Editing a nanobody against a helix-turn-helix transcriptional regulator

The target, a helix-turn-helix transcriptional regulator from the Terrabacteria group (possibly one domain of it): MFAEKLPVIDMQATGRNIEALRRKHHLKVVDVQDFFDFNTPQAIYKWESGRSLPSLENLVALARMYGCSIEEILVIRDHKP

The starting nanobody, numbered sequentially along its chain: EVQLVESGGGVVQPGGSLRLSCAASGSNFIIARTAWYRQAPGKQRELVALITITGSTKSADSVKGRFTISRVNAKDTVYLQMNSLRPEDTALYYCYMRAYLRNSAEDYWGQGTLVTVSS

The predicted pose of the binder on its target:
């Protein structure tokens, strides 16, 4: 029988990580926008503010761009009852 | 830095198929978007198909349904599968890659591979 402990993504902390990784690499938002060929920077603003998560495909690409793993980008916390 | 090696061009009859490939070599780079462009004699260079790092594509209307762009990121290679070729597809085809090297972007172009659809 599986124990039902569902981890939760901390969206605000993940957003702060995404921004910190970009700044660590001295990249501007427009550089990330160009990397993904996005028409606007809005998706990136939403990721970094914690308002949305990148899709799985976008997480894979961010990890490659920032030279890290997906697990280093995501902040995952155990759910407390 | 980054060198592009194109292949797959040639002469084909109308209705035939060709597959172009373009591989990037070098160190410490990541290919962002990549594309194929073409230029027929007396015409402006035009985008044929583009693929982003995440696999999203767009193509010129004149090739939709006939040409498919794809990429294999582990090989730093982009492909153009060209089916149902027509004489108007005759052109010099150029590989384009936008690559990131140490946090700066550079654009790379191949020297071109000729596709001739004989009529």
């Amino acid at each position: 029988m599986f124990a039902e402990k569902l981890p939760v993504i901390d969206m605000q902390a993940t957003g702060r990580n995404i921004e910190a990784l970009r700044r660590k690499h001295h990249l501007k938002v427009v550089d990330v926008q160009d990397f993904f060929d996005f028409n606007t920077p809005q998706a990136i603003y939403k990721w970094e503010s914690g308002r949305s998560l990148p899709s799985l495909e976008n997480l894979v690409a961010l990890a490659r761009m920032y030279g890290c793993s997906i697990e280093e980008i995501l902040v995952i916390r155990d759910h407390k009852p | 830095e980054v060198q592009l090696v194109e292949s797959g061009g040639g002469v084909v009859q109308p209705g035939g198929s060709l597959r172009l490939s373009c591989a990037a070599s070098g160190s410490n780079f990541i290919i962002a978007r990549t594309a194929w462009y073409r230029q027929a004699p007396g015409k402006q260079r035009e985008l044929v198909a583009l693929i982003t790092i995440t696999g999203s594509t767009k193509s010129a209307d004149s090739v939709k349904g006939r040409f498919t762009i794809s990429r294999v990121n582990a090989k730093d290679t982009v492909y153009l599968q060209m089916n149902s070729l027509r004489p108007e597809d005759t052109a010099l085809y150029y590989c384009y890659m936008r690559a990131y090297l140490r946090n700066s972007a550079e654009d790379y172009w191949g020297q071109g591979t000729l596709v001739t659809v004989s009529s």

All structures and binding changes described here were predicted by computation, not observed in an experiment.

1. The binder edits R98->F and Y100->R made predicted binding far worse. In CDR3, R98 had formed a salt bridge with target D34, while Y100 had hydrogen-bonded to target D34 and the D31 backbone and rested against F35 and M65. The variant had no reliable placement on the target. Losing the charge pair or the tyrosine ring could each have been responsible.

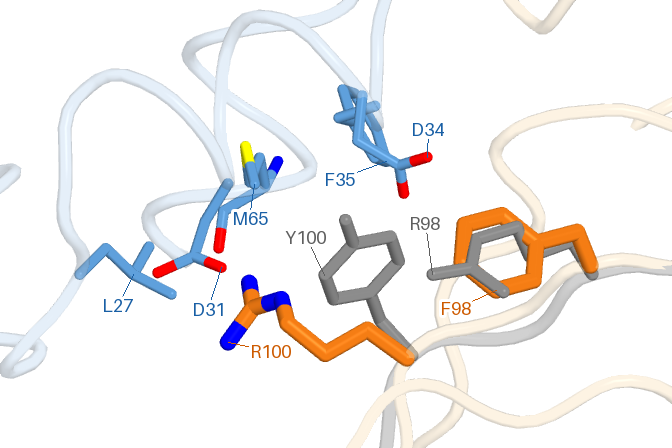
R98->F and Y100->R overlaid on the earlier pose, with old side chains gray, new ones orange, and target L27, D31, D34, F35 and M65 blue. In every panel, a dashed line is a polar contact in that particular model; only those that persist from model to model count as bonds in the text.

2. When edited by T52->V and R98->H, the binder was predicted to bind far less strongly. T52, in CDR2, had lain against target D37. Valine removed a hydroxyl beside that acid, and histidine, short and mostly neutral, was unlikely to preserve the salt bridge to target D34. These were chemical inferences, since the new contacts were uncertain.

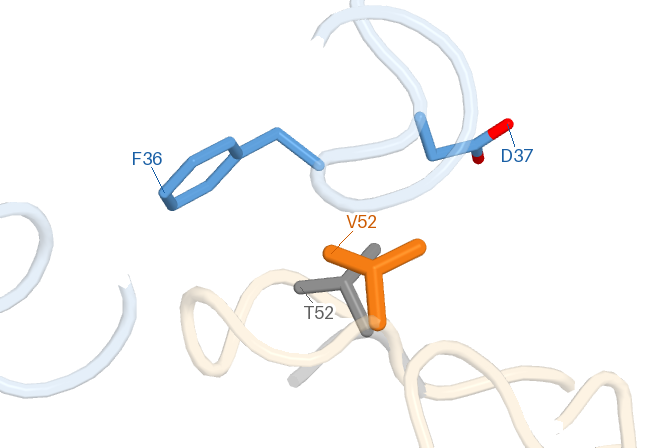
T52->V overlaid on the earlier pose, beside target F36 and D37.

3. The next variant combined I53->L with R98->W, and modelled binding was greatly diminished. Binder I53, in CDR2, had sat against target F35 and A61. Leucine kept its hydrophobic character but changed the branching, while tryptophan removed a positive charge facing target D34. No dependable complex emerged, and the effects could not be separated.

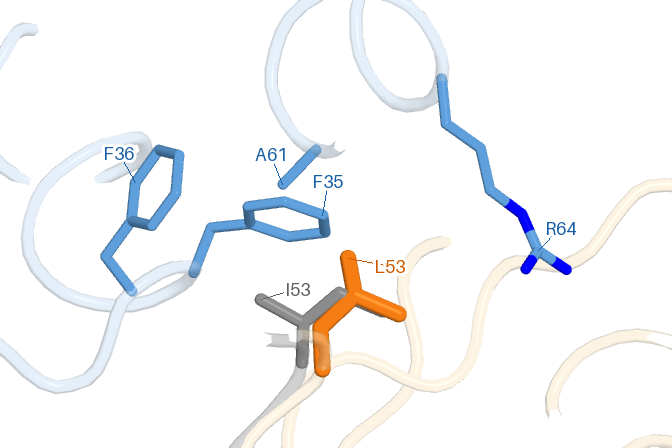
I53->L overlaid on the earlier pose, among target F35, F36, A61 and R64.

4. With L50->Y and T52->W in place, predicted binding was far weaker than for the best design so far, still the starting nanobody. Both CDR2 residues had faced target D37, although L50 only grazed it. Large aromatic rings may have crowded this spot, but their positions could not be trusted.

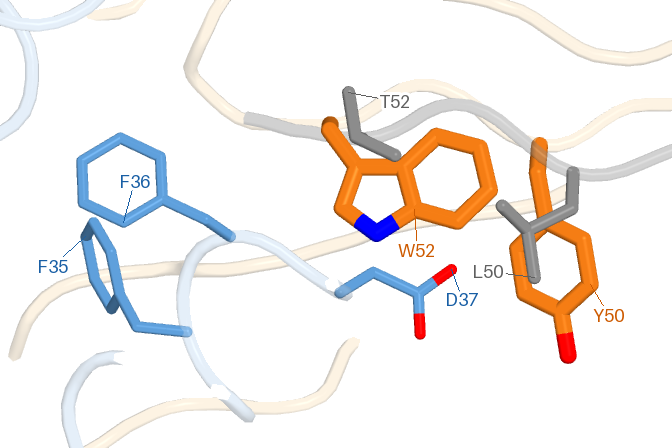
L50->Y and T52->W with target F35, F36 and D37.

5. Together, A32->I and A105->S made the modelled binder bind far worse. A32, in CDR1, had rested on target F35, and A105, in CDR3, had just brushed target D34. The variant's binding geometry was unresolved. An alanine in contact with a ring often leaves little spare room, so isoleucine was a plausible source of crowding.

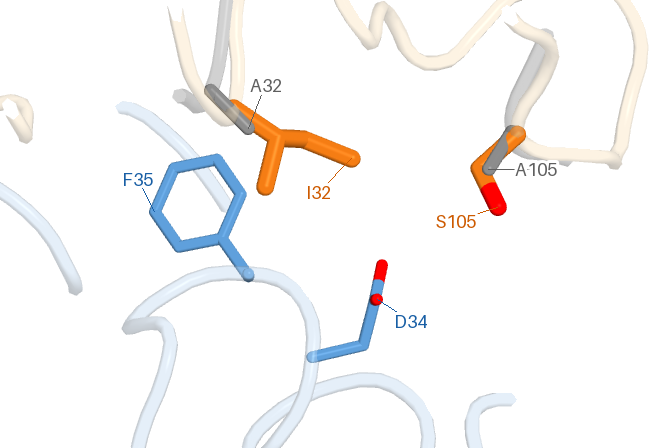
A32->I and A105->S overlaid on the earlier pose, near target D34 and F35.

6. Once edited by Y100->I and A105->Y, the binder was expected to bind much less strongly. Isoleucine could supply neither the tyrosine's hydrogen bonds to target D31 and D34 nor its flat face against F35 and M65. The new tyrosine also added bulk near target D34. Either change might explain why no convincing complex was found.

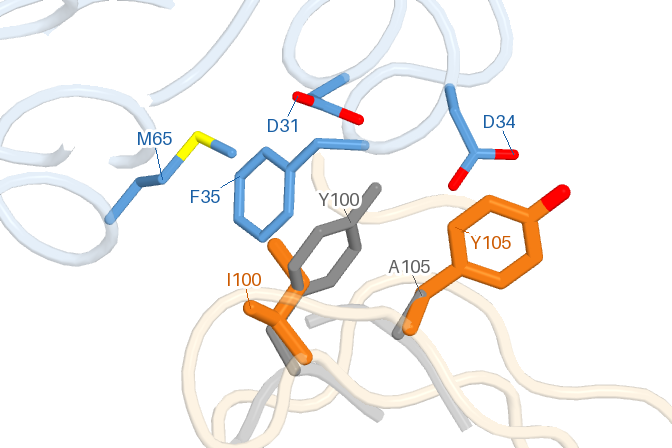
Y100->I and A105->Y overlaid on the earlier pose, with target D31, D34, F35 and M65.

7. F29->W was examined alone, and it diminished predicted binding. This CDR1 residue had made no lasting contact with the target, and the variant could not be placed with confidence. The contacts therefore did not explain the result, although a larger ring might have altered the loop's shape.

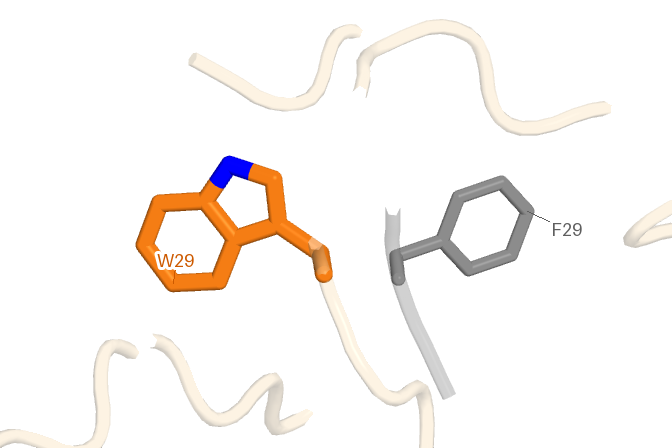
F29->W, with no target residue near enough to draw.

8. With N28->D and Y100->W, computed binding was weaker than for the best design so far. Binder N28, in CDR1, had no regular partner on the target. Tryptophan kept an aromatic ring at the position facing target F35 and M65 but gave up the tyrosine hydroxyl. The new arrangement was uncertain, and neither edit could be blamed separately.

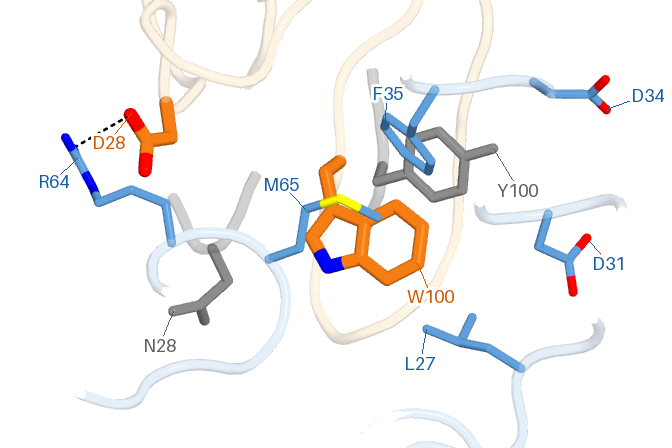
N28->D and Y100->W with target L27, D31, D34, F35, R64 and M65.

9. The edit I30->E made predicted binding far worse. In CDR1, I30 had nestled against target F35, R64 and M65. Glutamate might in principle have paired with the arginine, but no reliable bound structure emerged. The likely cost was putting a charge against phenylalanine and methionine, which offer little to replace the water it must shed.

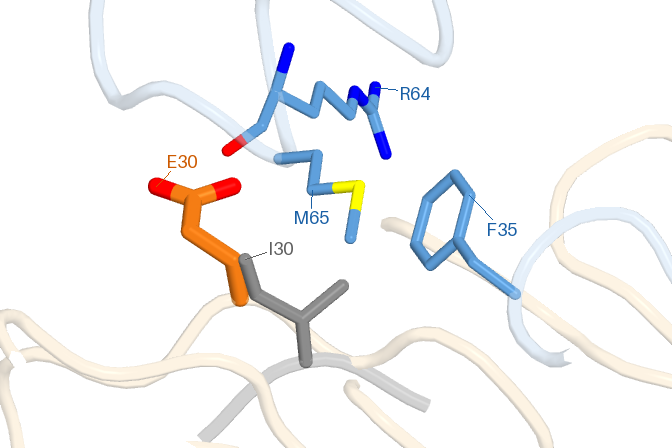
I30->E with target F35, R64 and M65.

10. After the edits T54->S and N103->D, the binder was predicted to bind far less strongly. T54, in CDR2, had touched target F36, and N103, in CDR3, had touched target L27. The new contacts could not be established. Serine may have lost useful packing along with the methyl group, or aspartate's charge may have sat poorly beside leucine.

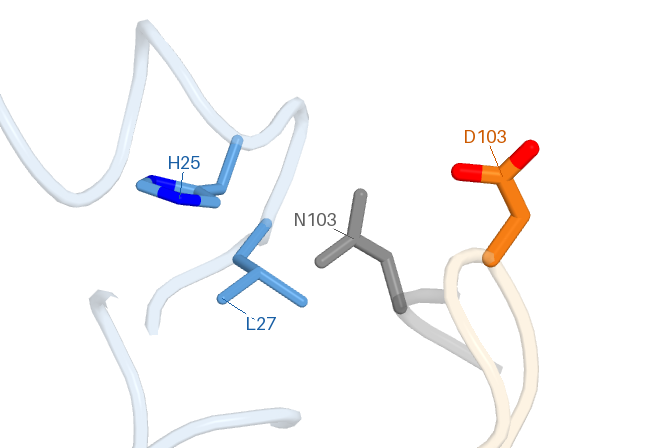
N103->D overlaid on the earlier pose, near target H25 and L27.

11. F29->W and Y100->W were examined together, and they enhanced predicted binding. Binder W29 still had no persistent target contact. W100 lay against target D31, F35 and M65 without the tyrosine's hydrogen bonds, and the salt bridge from binder framework residue D76 to target R64 also disappeared. The broader ring may have repaid those losses through packing. Comparison with variant 7 showed that Y100->W helped when W29 was present, yet the same edit had been part of a loss in variant 8, so its companion mattered. Both edits were carried forward.

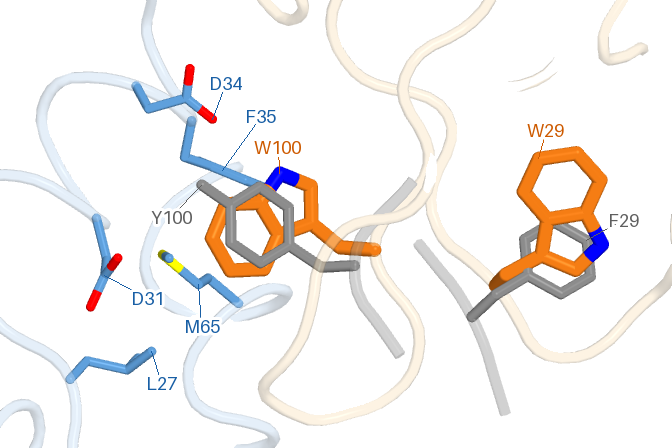
F29->W and Y100->W with target L27, D31, D34, F35 and M65.

12. With I30->T and N103->L added, modelled binding was weaker than for the best design so far, now variant 11. Binder position 30 exchanged packing against target F35 and R64 for a backbone hydrogen bond to R64, and position 103 moved from target L27 to H25 and M65. Binder I31 gained contact with target F35 and R64, and binder K58 hydrogen-bonded to the target's D37 backbone. However, W100 lost touch with target D31 and M65, suggesting that the new contacts came at the expense of more useful ones.

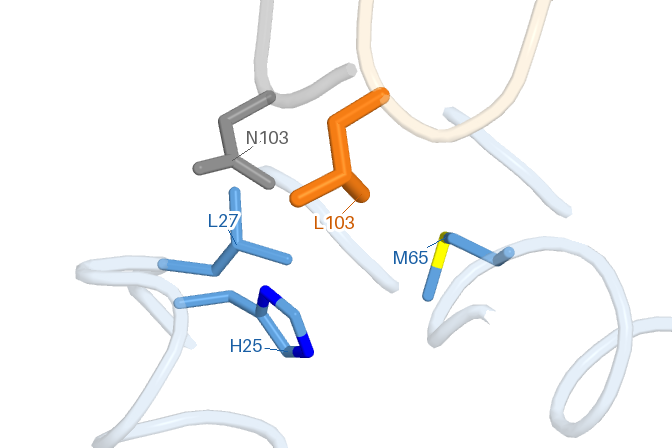
N103->L with target H25, L27 and M65.

13. The edit S104->V made the binder bind better in the prediction. Neither serine nor valine at this CDR3 position touched the target consistently, so the contacts offered no explanation. Valine's branched side chain may have restricted the loop carrying W100 and N103. The edit was kept, joining W29 and W100.

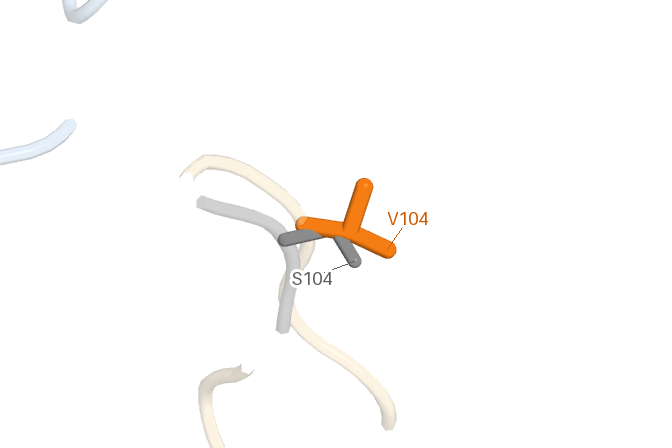
S104->V, with no target residue within drawing distance.

14. When I30->Y and N103->H were introduced, the binder was expected to bind far less strongly than variant 13. I30 had leaned on target F35 and R64, while N103 had touched target L27 and hydrogen-bonded to the backbone of target H26. Rings may have been too bulky at either site, though there was no trustworthy complex to confirm this.

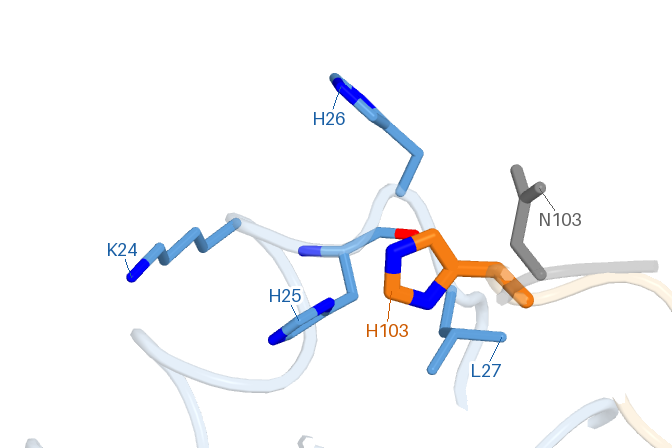
N103->H overlaid on the earlier pose, beside target K24, H25, H26 and L27.

15. A32->I was next examined by itself, and predicted binding was greatly diminished. The binder's alanine had fitted against target F35, whereas the isoleucine variant found no clear placement. Unlike variant 5, this isolated the edit, supporting the inference that the space beside that ring suited a small side chain.

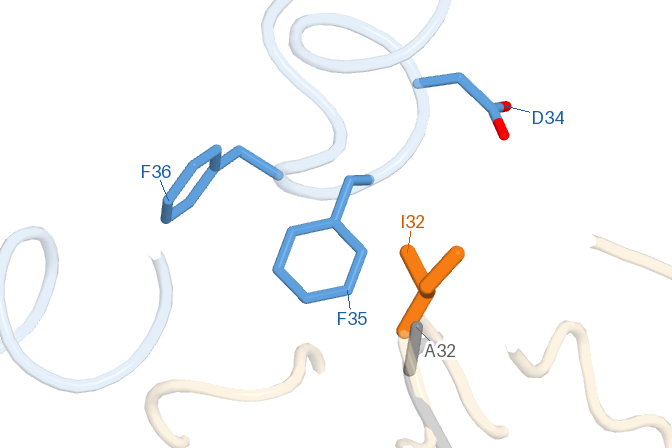
A32->I overlaid on the earlier pose, with target D34, F35 and F36.

16. With R33->Y and R98->K in place, computed binding was far weaker than for the best design so far. Binder R33, in CDR1, had formed a salt bridge with target D37, as R98 had with target D34. Tyrosine removed a charge, while lysine kept one but had less reach and lacked arginine's flat hydrogen-bonding group. Either could have mattered, and the resulting geometry was uncertain.

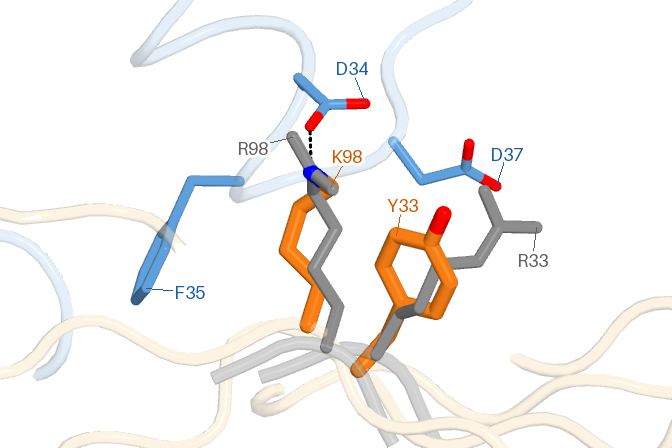
R33->Y and R98->K with target D34, F35 and D37.

17. The pair R33->K and N103->G made modelled binding far worse. Binder K33 retained both the packing and the salt bridge with target D37, while G103 scarcely reached target L27. Keeping the charge pair was therefore not enough. Lost packing, a looser CDR3 or lysine's different shape could each have contributed.

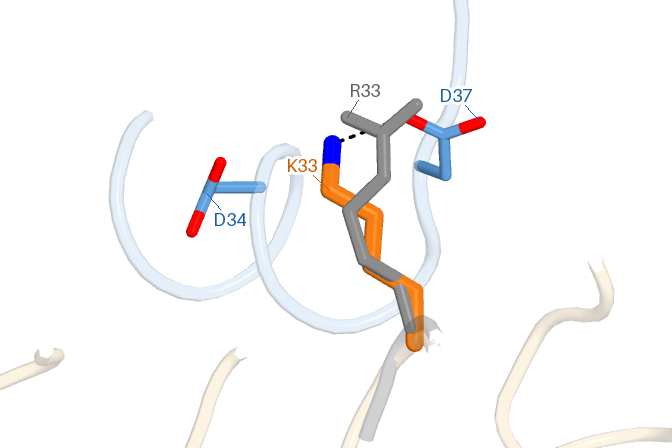
R33->K with target D34 and D37.

18. Edited by S56->N and D107->S, the binder was predicted to bind more strongly. Neither position, in CDR2 and CDR3 respectively, held a steady target contact before or after. Binder R98 stopped packing against target D34 but kept its salt bridge, so the contacts did not account for the gain. Removing a negative charge may have eased the approach to an acidic surface, although neither edit was tested alone. Both were carried forward.

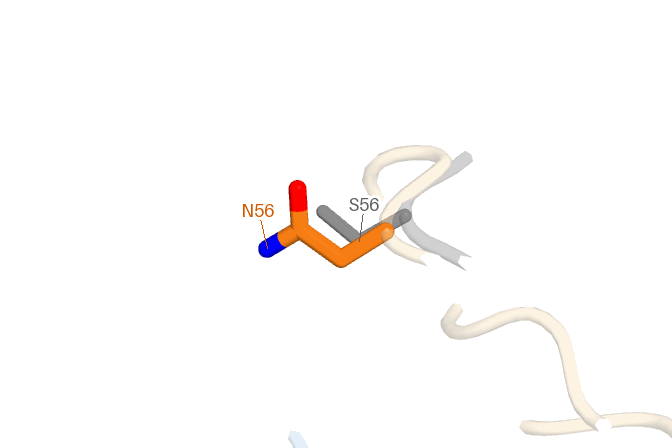
S56->N, with no target residue close enough to show.

19. L50->Y was examined on its own, and it diminished predicted binding relative to variant 18. Like the leucine, the binder's new tyrosine only skimmed target D37. The larger ring gained no new interaction, and the contacts left the loss unexplained.

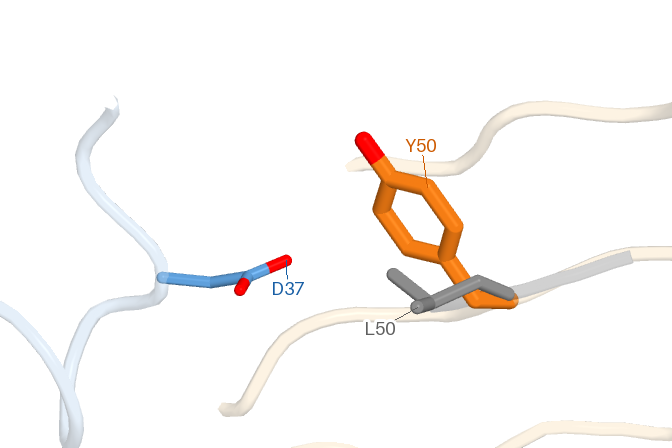
L50->Y with target D37.

The best design overall was variant 18, which carried F29->W, S56->N, Y100->W, S104->V and D107->S. It was predicted to bind far better than the starting nanobody, and its interface was modelled with moderate confidence.

Its sequence: EVQLVESGGGVVQPGGSLRLSCAASGSNWIIARTAWYRQAPGKQRELVALITITGNTKSADSVKGRFTISRVNAKDTVYLQMNSLRPEDTALYYCYMRAWLRNVAESYWGQGTLVTVSS

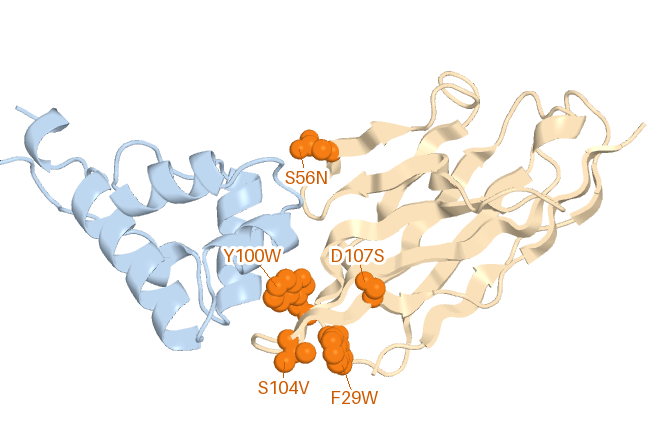
The whole final complex, with the target pale blue, the binder pale orange and side chains that differ from the start as orange spheres.

Against this target, the predictions favored closely fitted hydrophobic side chains around target F35. The binder supplied isoleucine at 30, a small alanine at 32, isoleucine at 53 and a broad aromatic at 100, where tryptophan, accompanied by W29, also covered target D31, D34 and M65. Beside this patch, binder R33 and R98 paired with the target's acidic residues, R33 with D34 and D37 and R98 with D34. Every variant replacing either arginine fared far worse, although each carried another edit too. Modest polar residues completed the interface, with binder T52 against target D37, T54 against target F36 and E57, and N103 against target L27.

The predictions most directly disfavored a negative charge at binder position 30, extra bulk at 32 and tyrosine at 50. Paired edits also argued, less specifically, against disturbing 52, 53, 54 or 103. Apart from the ring at 100, all retained edits lay at positions without steady target contact, so the predictions favored preserving the fitted hydrophobic patch and its flanking arginines while varying the loop residues around them.